Stepwise Mutation of a Nanobody Against an STAS/SEC14 Domain-Containing Protein

The target was an STAS/SEC14 domain-containing protein from Verrucomicrobiota, and the binder was a nanobody. Residues are numbered sequentially along each chain as shown.

Target sequence: MPYKTEWRNRGVCWTYTGTVSGEDILKSNLDIYGDERFDDLKYQIVNLLEAEKIEVSERHMQKVAHLDAAAARTNKRVRVAVVAADKDARLLHELYVKHLSDGGWTSKLFDSIESAEAWVK

Starting binder, the first reference: QVQLVESGGGLVQPGGSLRLSCAASGFTIDTYVMNWYRQVPGQGLEWVTSIWPDGDTLYADSVKGRFTVSRDNPKSTVSLQMNSLKPEDTGVYYCMANDISYDPSTHWGQGTQVTVSS

The predicted pose of the binder on its target:
């Protein structure tokens, strides 16, 4: 399983490992929309630091962003911290933000877990 | 008035098949991602499958190869063909729709019971 989902107090953290596909990112997000804890969610941490390879297309990022925009109708003020060091993750984050629209969610890119955790608090 | 109504649930023996249907009224599903979730007793909702407006599909690992989701946009319906059913597939199946257009929305159905038992 290329990702782990960890629920926290009003937050969720995904840690991805190995080769990360667009399907993996879609599945991880789809998993939490039905969870009762989603209604009180304040932040998400997307940890890509342990990913060896990221194979995600612009079309996949568009699909993820559109699903999050629909979810934002229920929970409008989620902070999405993406943690990654490589250039491919940076480009994917730009595509995600482009398609996220102004539905109330905010996303930022970080190069460490510590800085991401400081920002979502 | 927007509504999703699931049907086709029932009692079936292990190895059997069922076909679930989800009918939308008050809107058309053309711009919606259509999803199936299931609630297993003592557990929360588990995502089962999704189908996008363009026909792309995604399946949970536990159902891949056994379940097939399809959509009929003109009839505003989504179907879930469930083959090789196992006792672990027992639960209440919910249809859920995400509008991925500029004005997003989410709608849930009321659920249909599937019981796989000897």
């Amino acid at each position: 399983m290329p990702y782990k989902t960890e629920w926290r107090n009003r937050g969720v953290c995904w840690t991805y490992t190995g080769t990360v596909s667009g399907e993996d990112i879609l599945k991880s997000n789809l998993d939490i929309y039905g969870d009762e804890r989603f209604d009180d969610l304040k932040y998400q941490i997307v940890n890509l630091l342990e990913a060896e390879k990221i194979e995600v297309s612009e079309r996949h990022m568009q699909k993820v962003a559109h699903l999050d925009a629909a979810a934002a109708r229920t929970n409008k003020r989620v902070r999405v911290a993406v943690v990654a060091a490589d250039k491919d993750a940076r480009l994917l984050h730009e595509l995600y933000v482009k398609h996220l629209s102004d539905g109330g969610w905010t996303s930022k890119l970080f190069d460490s877990i510590e800085s991401a955790e400081a920002w979502v608090k | 008035q927007v509504q999703l109504v699931e049907s086709g649930g029932g009692l079936v023996q292990p190895g059997g098949s069922l076909r679930l249907s989800c009918a939308a009224s008050g809107f058309t599903i053309d711009t919606y991602v259509m999803n199936w979730y299931r609630q297993v007793p003592g557990q929360g909702l588990e995502w089962v499958t999704s189908i996008w407006p363009d026909g792309d599909t995604l399946y949970a690992d536990s159902v891949k190869g056994r379940f097939t989701v399809s959509r009929d946009n003109p009839k505003s319906t989504v179907s879930l063909q469930m083959n090789s059913l196992k006792p672990e597939d027992t639960g209440v199946y919910y249809c859920m729709a995400n509008d991925i257009s500029y004005d997003p929305s989410t709608h849930w159905g009321q659920g249909t019971q599937v019981t796989v038992s000897s």

The structures and the binding outcomes described here were all computed, read from modelled complexes and the scores of their interfaces, and none was measured.

Step 1 placed tryptophan in place of Asn35 and tyrosine in place of Asp56 on the binder: predicted binding was far down against the reference, which stayed as it was. Asn35, in the first binding loop (CDR1), had made only slight contact with the target's Leu30. Asp56, in the second loop (CDR2), had formed salt bridges with the target's Arg59 and Lys63. The model could not place the double mutant reliably, so there were no new contacts to compare. Tryptophan is much bulkier than asparagine and may not have fitted at position 35, but this step alone could not say which mutation did the harm.

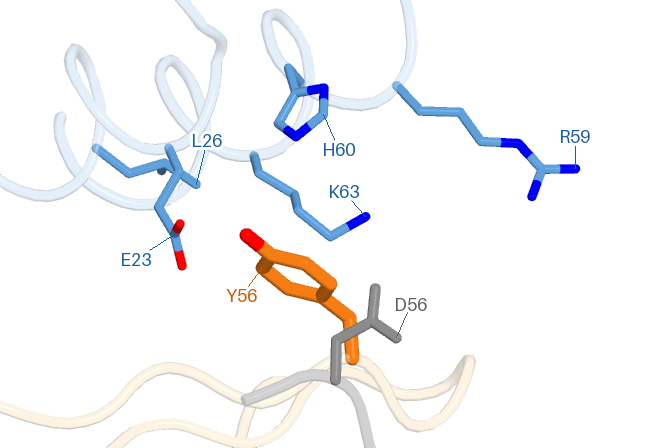
Tyrosine in place of the binder's Asp56, with the old side chain in gray, the new one in orange and the target's Glu23, Leu26, Arg59, His60 and Lys63 in blue. The close-ups each come from a single predicted structure, whose polar contacts are dashed; the text follows the consensus of the predictions, so the two can differ.

Step 2 combined glutamine in place of Trp52 with valine in place of Asn98. Together they rendered the binder much less potent, by prediction, at binding the target, and the reference was kept. Trp52, in CDR2, had lain against the target's Leu26 and Lys63, while Asn98, in the third loop (CDR3), had rested on the target's Leu67. Again the model gave no dependable placement. Glutamine lacks the broad aromatic surface of tryptophan, which probably mattered against Leu26, though the share of each mutation remained unknown.

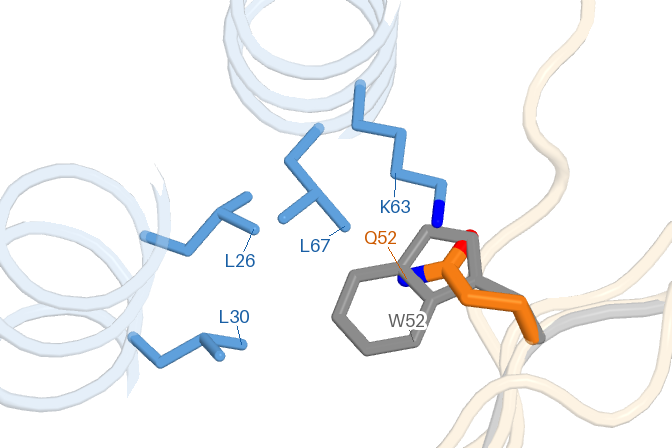
Glutamine in place of the binder's Trp52, laid onto the earlier design's pose, with the target's Leu26, Leu30, Lys63 and Leu67.

Step 3 tested tyrosine in place of Asp56 by itself. When this mutation was introduced into the reference, predicted binding to the target was improved, and the mutant became the new reference. The aspartate's salt bridges with the target's Arg59 and Lys63 were gone. In their place, Tyr56 hydrogen-bonded to the target's Glu23 and His60 and lay against its Leu26 and Lys63. The binder's unchanged Asp54 also picked up a salt bridge with Lys63. A likely reason for the gain is that tyrosine offers both an aromatic ring and a polar hydroxyl, which suits a patch of mixed character. The result also showed that tyrosine at position 56 was not harmful in itself, which cast suspicion for step 1 on Trp35 or on the pairing.

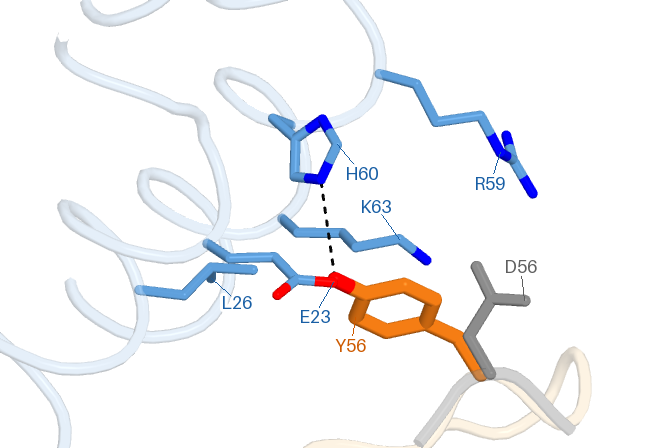
Tyrosine in place of the binder's Asp56, with the target's Glu23, Leu26, Arg59, His60 and Lys63.

Step 4 put aspartate in place of Ser50 and isoleucine in place of Tyr56 on the binder: predicted binding was far down against the reference, which did not change. Ser50, in CDR2, had only grazed the target's Leu30, whereas Tyr56 had supplied the hydrogen bonds and packing gained in step 3. No trustworthy pose emerged for the variant. Isoleucine can be greasy but cannot hydrogen-bond through its side chain, and aspartate brings a charge close to a leucine; either could have contributed, and the step did not separate them.

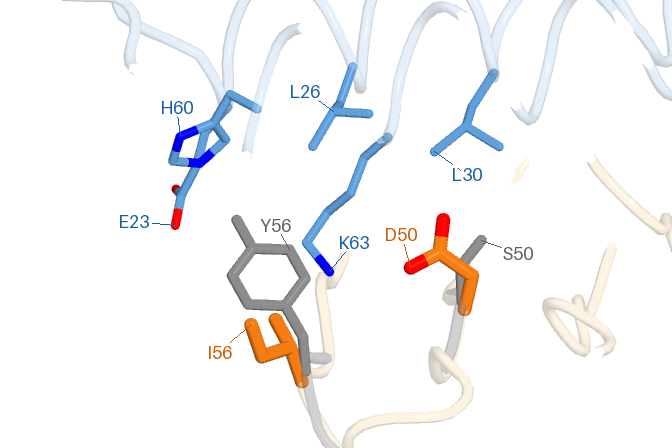
Isoleucine in place of the binder's Tyr56 and aspartate in place of its Ser50, laid onto the earlier design's pose, with the target's Glu23, Leu26, Leu30, His60 and Lys63.

Step 5 paired phenylalanine in place of Tyr59 with lysine in place of Pro104. The pair rendered the binder neither more nor less potent, by prediction, at binding the target, and the reference was retained. Tyr59, in CDR2, had touched the target's Lys27 lightly; Phe59 made a hydrogen bond to Lys27 through its own backbone. In CDR3, Pro104 had covered the target's Ala69 and Ala70 and hydrogen-bonded to Arg73 through its backbone. Lys104 lay against Ala69 and Arg73 instead. Much of the contact therefore survived, which may be why little changed, although a small gain and a small loss could also have cancelled.

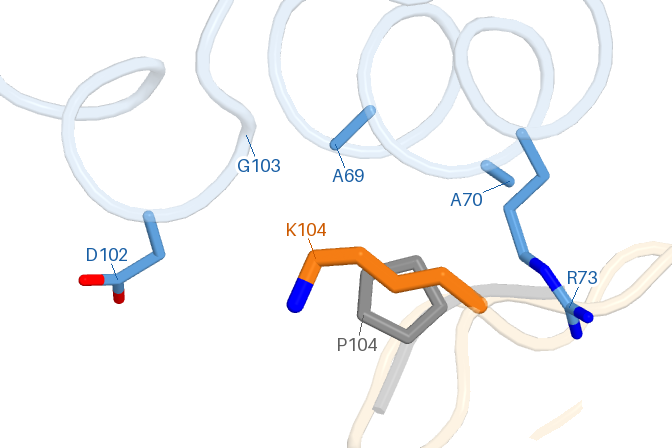
Lysine in place of the binder's Pro104, with the target's Ala69, Ala70, Arg73, Asp102 and Gly103.

Step 6 brought in alanine in place of Tyr56 and isoleucine in place of Pro104. When both were introduced into the reference, predicted binding to the target was greatly weakened, so neither was carried forward. Ala56 kept only a faint contact with the target's Lys63, losing the partners Glu23, Leu26 and His60. Ile104, by contrast, held on to Ala69, Ala70 and the backbone hydrogen bond to Arg73, and added packing against Arg73. The visible losses thus lay at position 56, where alanine is too small to replace tyrosine, but the alanine was never tested alone.

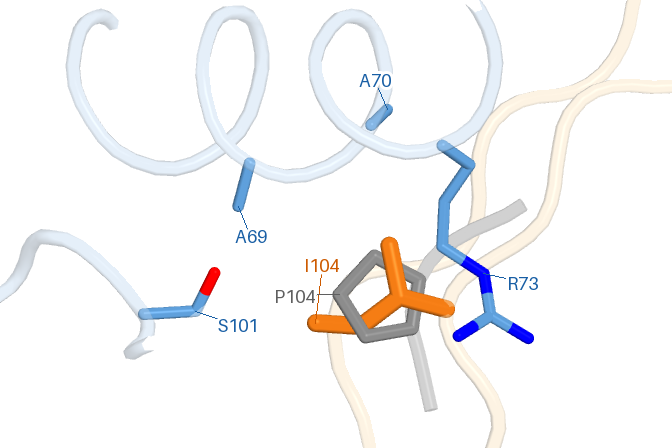
Isoleucine in place of the binder's Pro104, with the target's Ala69, Ala70, Arg73 and Ser101.

Step 7 set methionine in place of Asn35 and aspartate in place of Leu58 on the binder: predicted binding was far down against the reference, which stood. Asn35 had again offered just a slight touch to the target's Leu30. Leu58, in CDR2, had nestled against the target's Glu23, Leu26 and Lys27. The variant could not be modelled with confidence. Aspartate would place a negative charge near the like-charged Glu23 and remove a greasy partner from Leu26, a plausible cause, though the methionine could not be cleared.

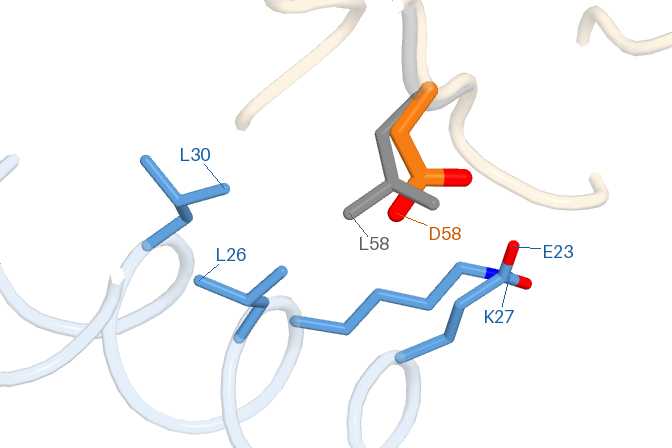
Aspartate in place of the binder's Leu58, laid onto the earlier design's pose, with the target's Glu23, Leu26, Lys27 and Leu30.

Step 8 was a single mutation, asparagine in place of Ser105. It rendered the binder neither more nor less potent, by prediction, at binding the target, and the reference was left in place. Ser105, in CDR3, had brushed the target's Ala70 and Arg73, and Asn105 held no lasting contact with the target. With so little contact to lose, a flat result was unsurprising.

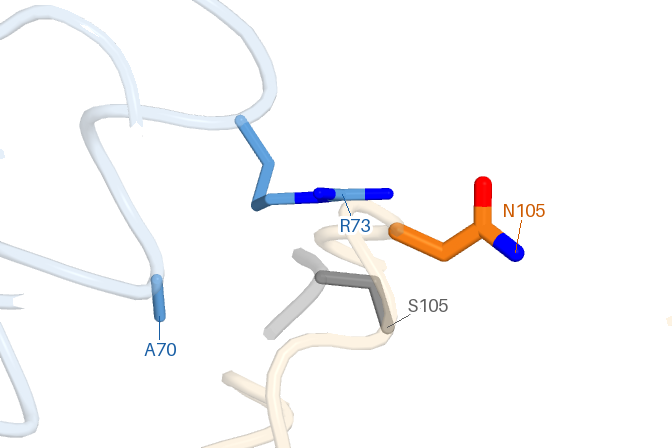
Asparagine in place of the binder's Ser105, with the target's Ala70 and Arg73.

Step 9 joined two neighboring CDR3 mutations, serine in place of Asp103 and tyrosine in place of Pro104. When they were introduced into the reference, predicted binding to the target was improved, and the double mutant became the new reference. Asp103 had met the target's Arg73 only lightly, while Ser103 hydrogen-bonded to it through its backbone. Tyr104 gave up the proline's backbone hydrogen bond to Arg73 but spread over the target's Ala69, Ala70, Arg73 and Ser101. The binder's Asn98 lost its contact with Leu67. The larger aromatic side chain probably helped by covering more surface, but the two mutations were not separated.

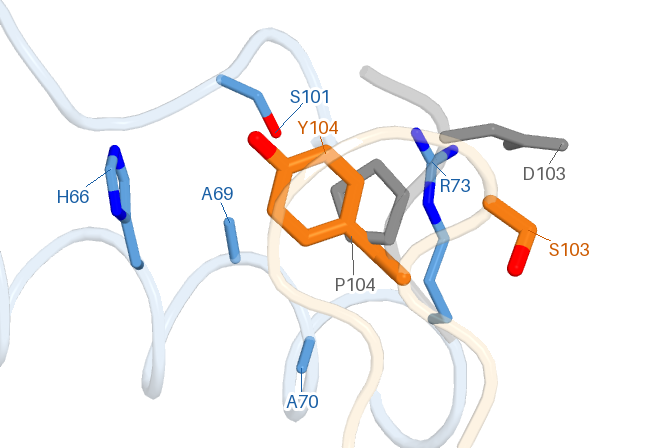
Tyrosine in place of the binder's Pro104 and serine in place of its Asp103, with the target's His66, Ala69, Ala70, Arg73 and Ser101.

Step 10 introduced threonine in place of Leu58 and histidine in place of Tyr104 on the binder: predicted binding was far down against the reference, which remained. Thr58 hydrogen-bonded to the target's Glu23 and stayed in contact with it, but no longer reached Leu26 or Lys27. His104 kept Ala69, Ala70 and Arg73, gained a backbone hydrogen bond to Arg73 and lost Ser101. Threonine is smaller and more polar than leucine, so the lost packing at position 58 is a reasonable suspect, though not a proven one.

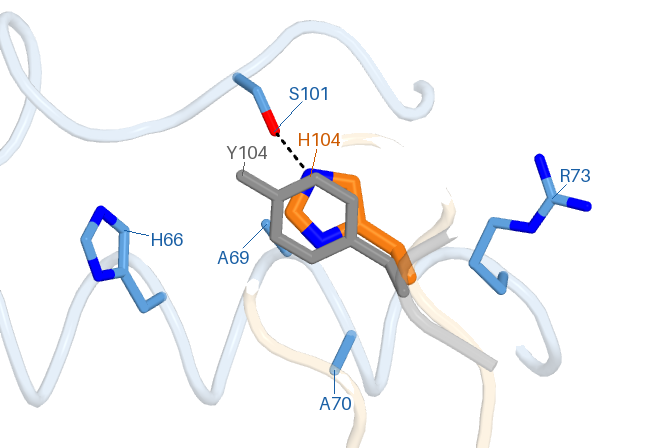
Histidine in place of the binder's Tyr104, with the target's His66, Ala69, Ala70, Arg73 and Ser101.

Step 11 changed two more CDR3 residues, with tyrosine in place of Asp99 and leucine in place of Ile100. The pair rendered the binder less potent, by prediction, at binding the target, and the reference was kept. Position 99 grazed the target's Ala70 before and after, and position 100 lay against the target's His66 in both cases. The one contact lost was between the binder's Val33, in CDR1, and Leu67. The contacts at the mutated positions did not explain the decline.

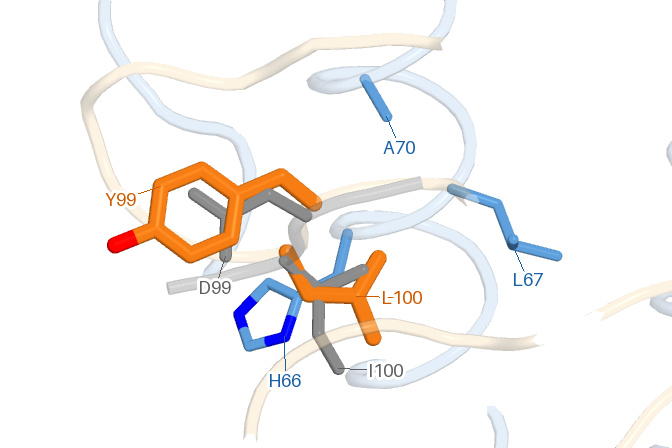
Leucine in place of the binder's Ile100 and tyrosine in place of its Asp99, with the target's His66, Leu67 and Ala70.

Step 12 tried glutamate in place of Trp52 and glutamine in place of Ile100. When these were introduced into the reference, predicted binding to the target was greatly weakened, and they were dropped. Trp52 had been covering the target's Leu26, Lys63 and Leu67, and Ile100 its His66. The model found no reliable arrangement for the variant. Both mutations swapped a hydrophobic side chain for a polar or charged one, which probably cost packing, even though glutamate might have been expected to attract Lys63.

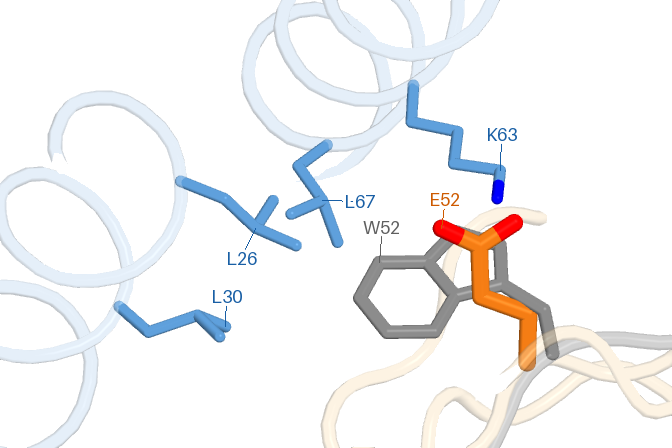
Glutamate in place of the binder's Trp52, with the target's Leu26, Leu30, Lys63 and Leu67.

Step 13 placed isoleucine in place of Asn98 and methionine in place of Thr106 on the binder: predicted binding was up against the reference, and this variant took its place. Asn98 had sat against the target's Ala70, and Ile98 moved to its Tyr33. Thr106, in CDR3, had barely met Ala70, whereas Met106 contacted Tyr33, Ala70 and Ala71. The binder's Met96 also gained Tyr33, while Val33 and Trp52 both lost Leu67. Greasy side chains suit an aromatic ring and alanines, a likely reason for the gain, which belonged to the pair.

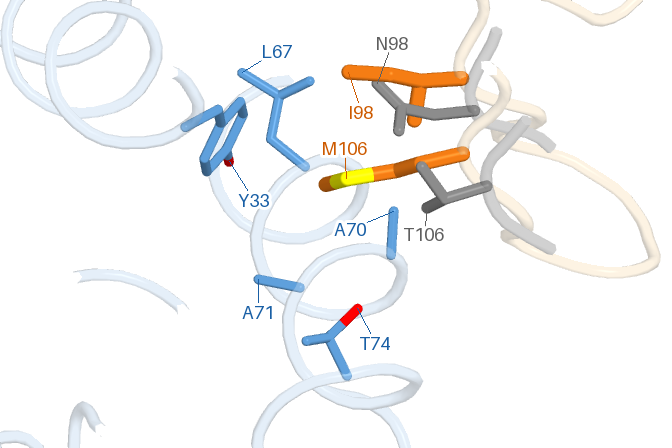
Methionine in place of the binder's Thr106 and isoleucine in place of its Asn98, with the target's Tyr33, Leu67, Ala70, Ala71 and Thr74.

Step 14 combined arginine in place of Ser50 with arginine in place of Met106. Together they rendered the binder much less potent, by prediction, at binding the target, and the reference held. Ser50 had touched Leu30 slightly, and Met106 had covered the target's Tyr33, Ala70 and Ala71. No credible pose was obtained. Placing charge where a greasy side chain had met alanines was probably costly, but a second charge arrived at position 50 at the same time.

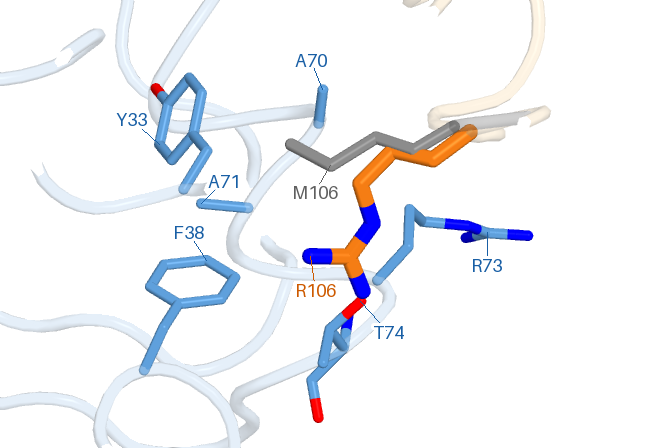
Arginine in place of the binder's Met106, laid onto the earlier design's pose, with the target's Tyr33, Phe38, Ala70, Ala71, Arg73 and Thr74.

Step 15 made one mutation, isoleucine in place of Tyr104. When it was introduced into the reference, predicted binding to the target was weakened, and the tyrosine was kept. Tyr104 had lain across the target's Ala69, Ala70 and Arg73; Ile104 held none of them steadily, and Met106 lost Ala70 as well. Isoleucine had reached these residues in step 6, within a different loop sequence, so the loss seems to depend on context. Here its smaller, non-aromatic side chain was probably a poorer cover.

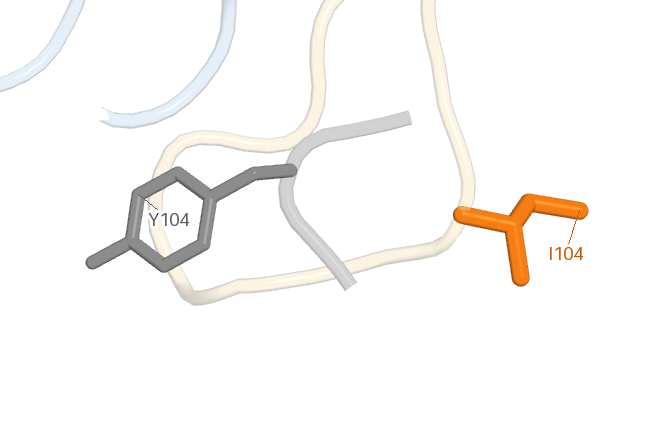
Isoleucine in place of the binder's Tyr104, with the old binder laid onto the new pose and no target residue close enough to be drawn.

Step 16 put threonine in place of Ser50 and valine in place of Met96 on the binder: predicted binding was down against the reference, which was not replaced. Thr50 touched Leu30 as slightly as serine had. Met96, in CDR3, had lain against the target's Tyr33, and Val96 made no lasting contact. Ile98 and Met106 also lost Tyr33, and Tyr56 lost Leu26. Valine is shorter than methionine and may have left Tyr33 poorly covered, although the threonine came with it.

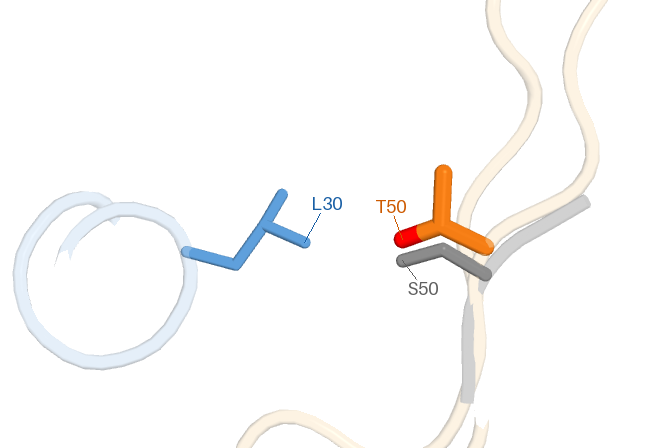
Threonine in place of the binder's Ser50, with the target's Leu30.

The best design overall was therefore the variant from step 13, which carried Tyr56, Ile98, Ser103, Tyr104 and Met106. It was predicted to bind far better than the starting nanobody.

Final binder: QVQLVESGGGLVQPGGSLRLSCAASGFTIDTYVMNWYRQVPGQGLEWVTSIWPDGYTLYADSVKGRFTVSRDNPKSTVSLQMNSLKPEDTGVYYCMAIDISYSYSMHWGQGTQVTVSS

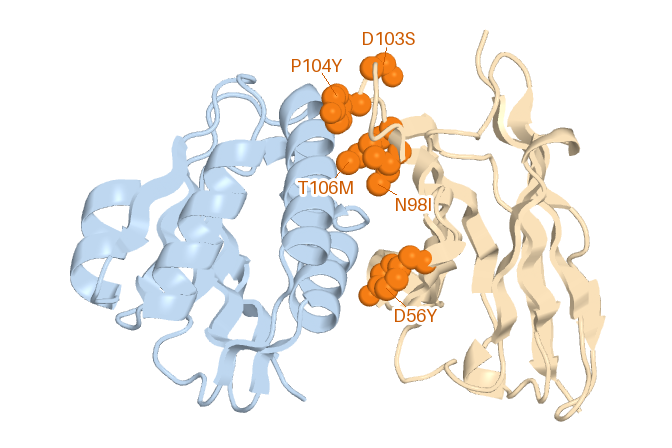
The whole final complex, with the target in pale blue, the binder in pale orange and the side chains that differ from the start as orange spheres.

For this target, the predictions favor a binder that covers a largely helical, greasy surface while answering the charged and polar residues at its edges. In CDR2, position 56 wants tyrosine, which can both pack and hydrogen-bond; aspartate was worse there, and isoleucine and alanine appeared only in failed pairs. Position 52 appears to want tryptophan against Leu26 and Lys63, and position 58 leucine against Glu23, Leu26 and Lys27, since polar replacements at either came with large predicted losses, always in company. In CDR3, position 104 favors a broad aromatic side chain over Ala69, Ala70 and Arg73, while positions 96, 98 and 106 favor greasy ones around Tyr33, with methionine at 106 also covering Ala70 and Ala71. Isoleucine at 100, facing His66, is best left alone.

Other contacts were never tested by mutation but are sensible to keep: Asp54 with Lys63, Asp61 with Lys27, Tyr37 with the backbone of Leu30, Trp47 with Lys27 and Leu30, and Leu45 and Trp108 with Gly34. Positions 59 and 105 look more tolerant. The predictions counsel against charge at positions 50 and 106 and against larger hydrophobic side chains at position 35, with the caution that each of these warnings rests on mutations made in pairs.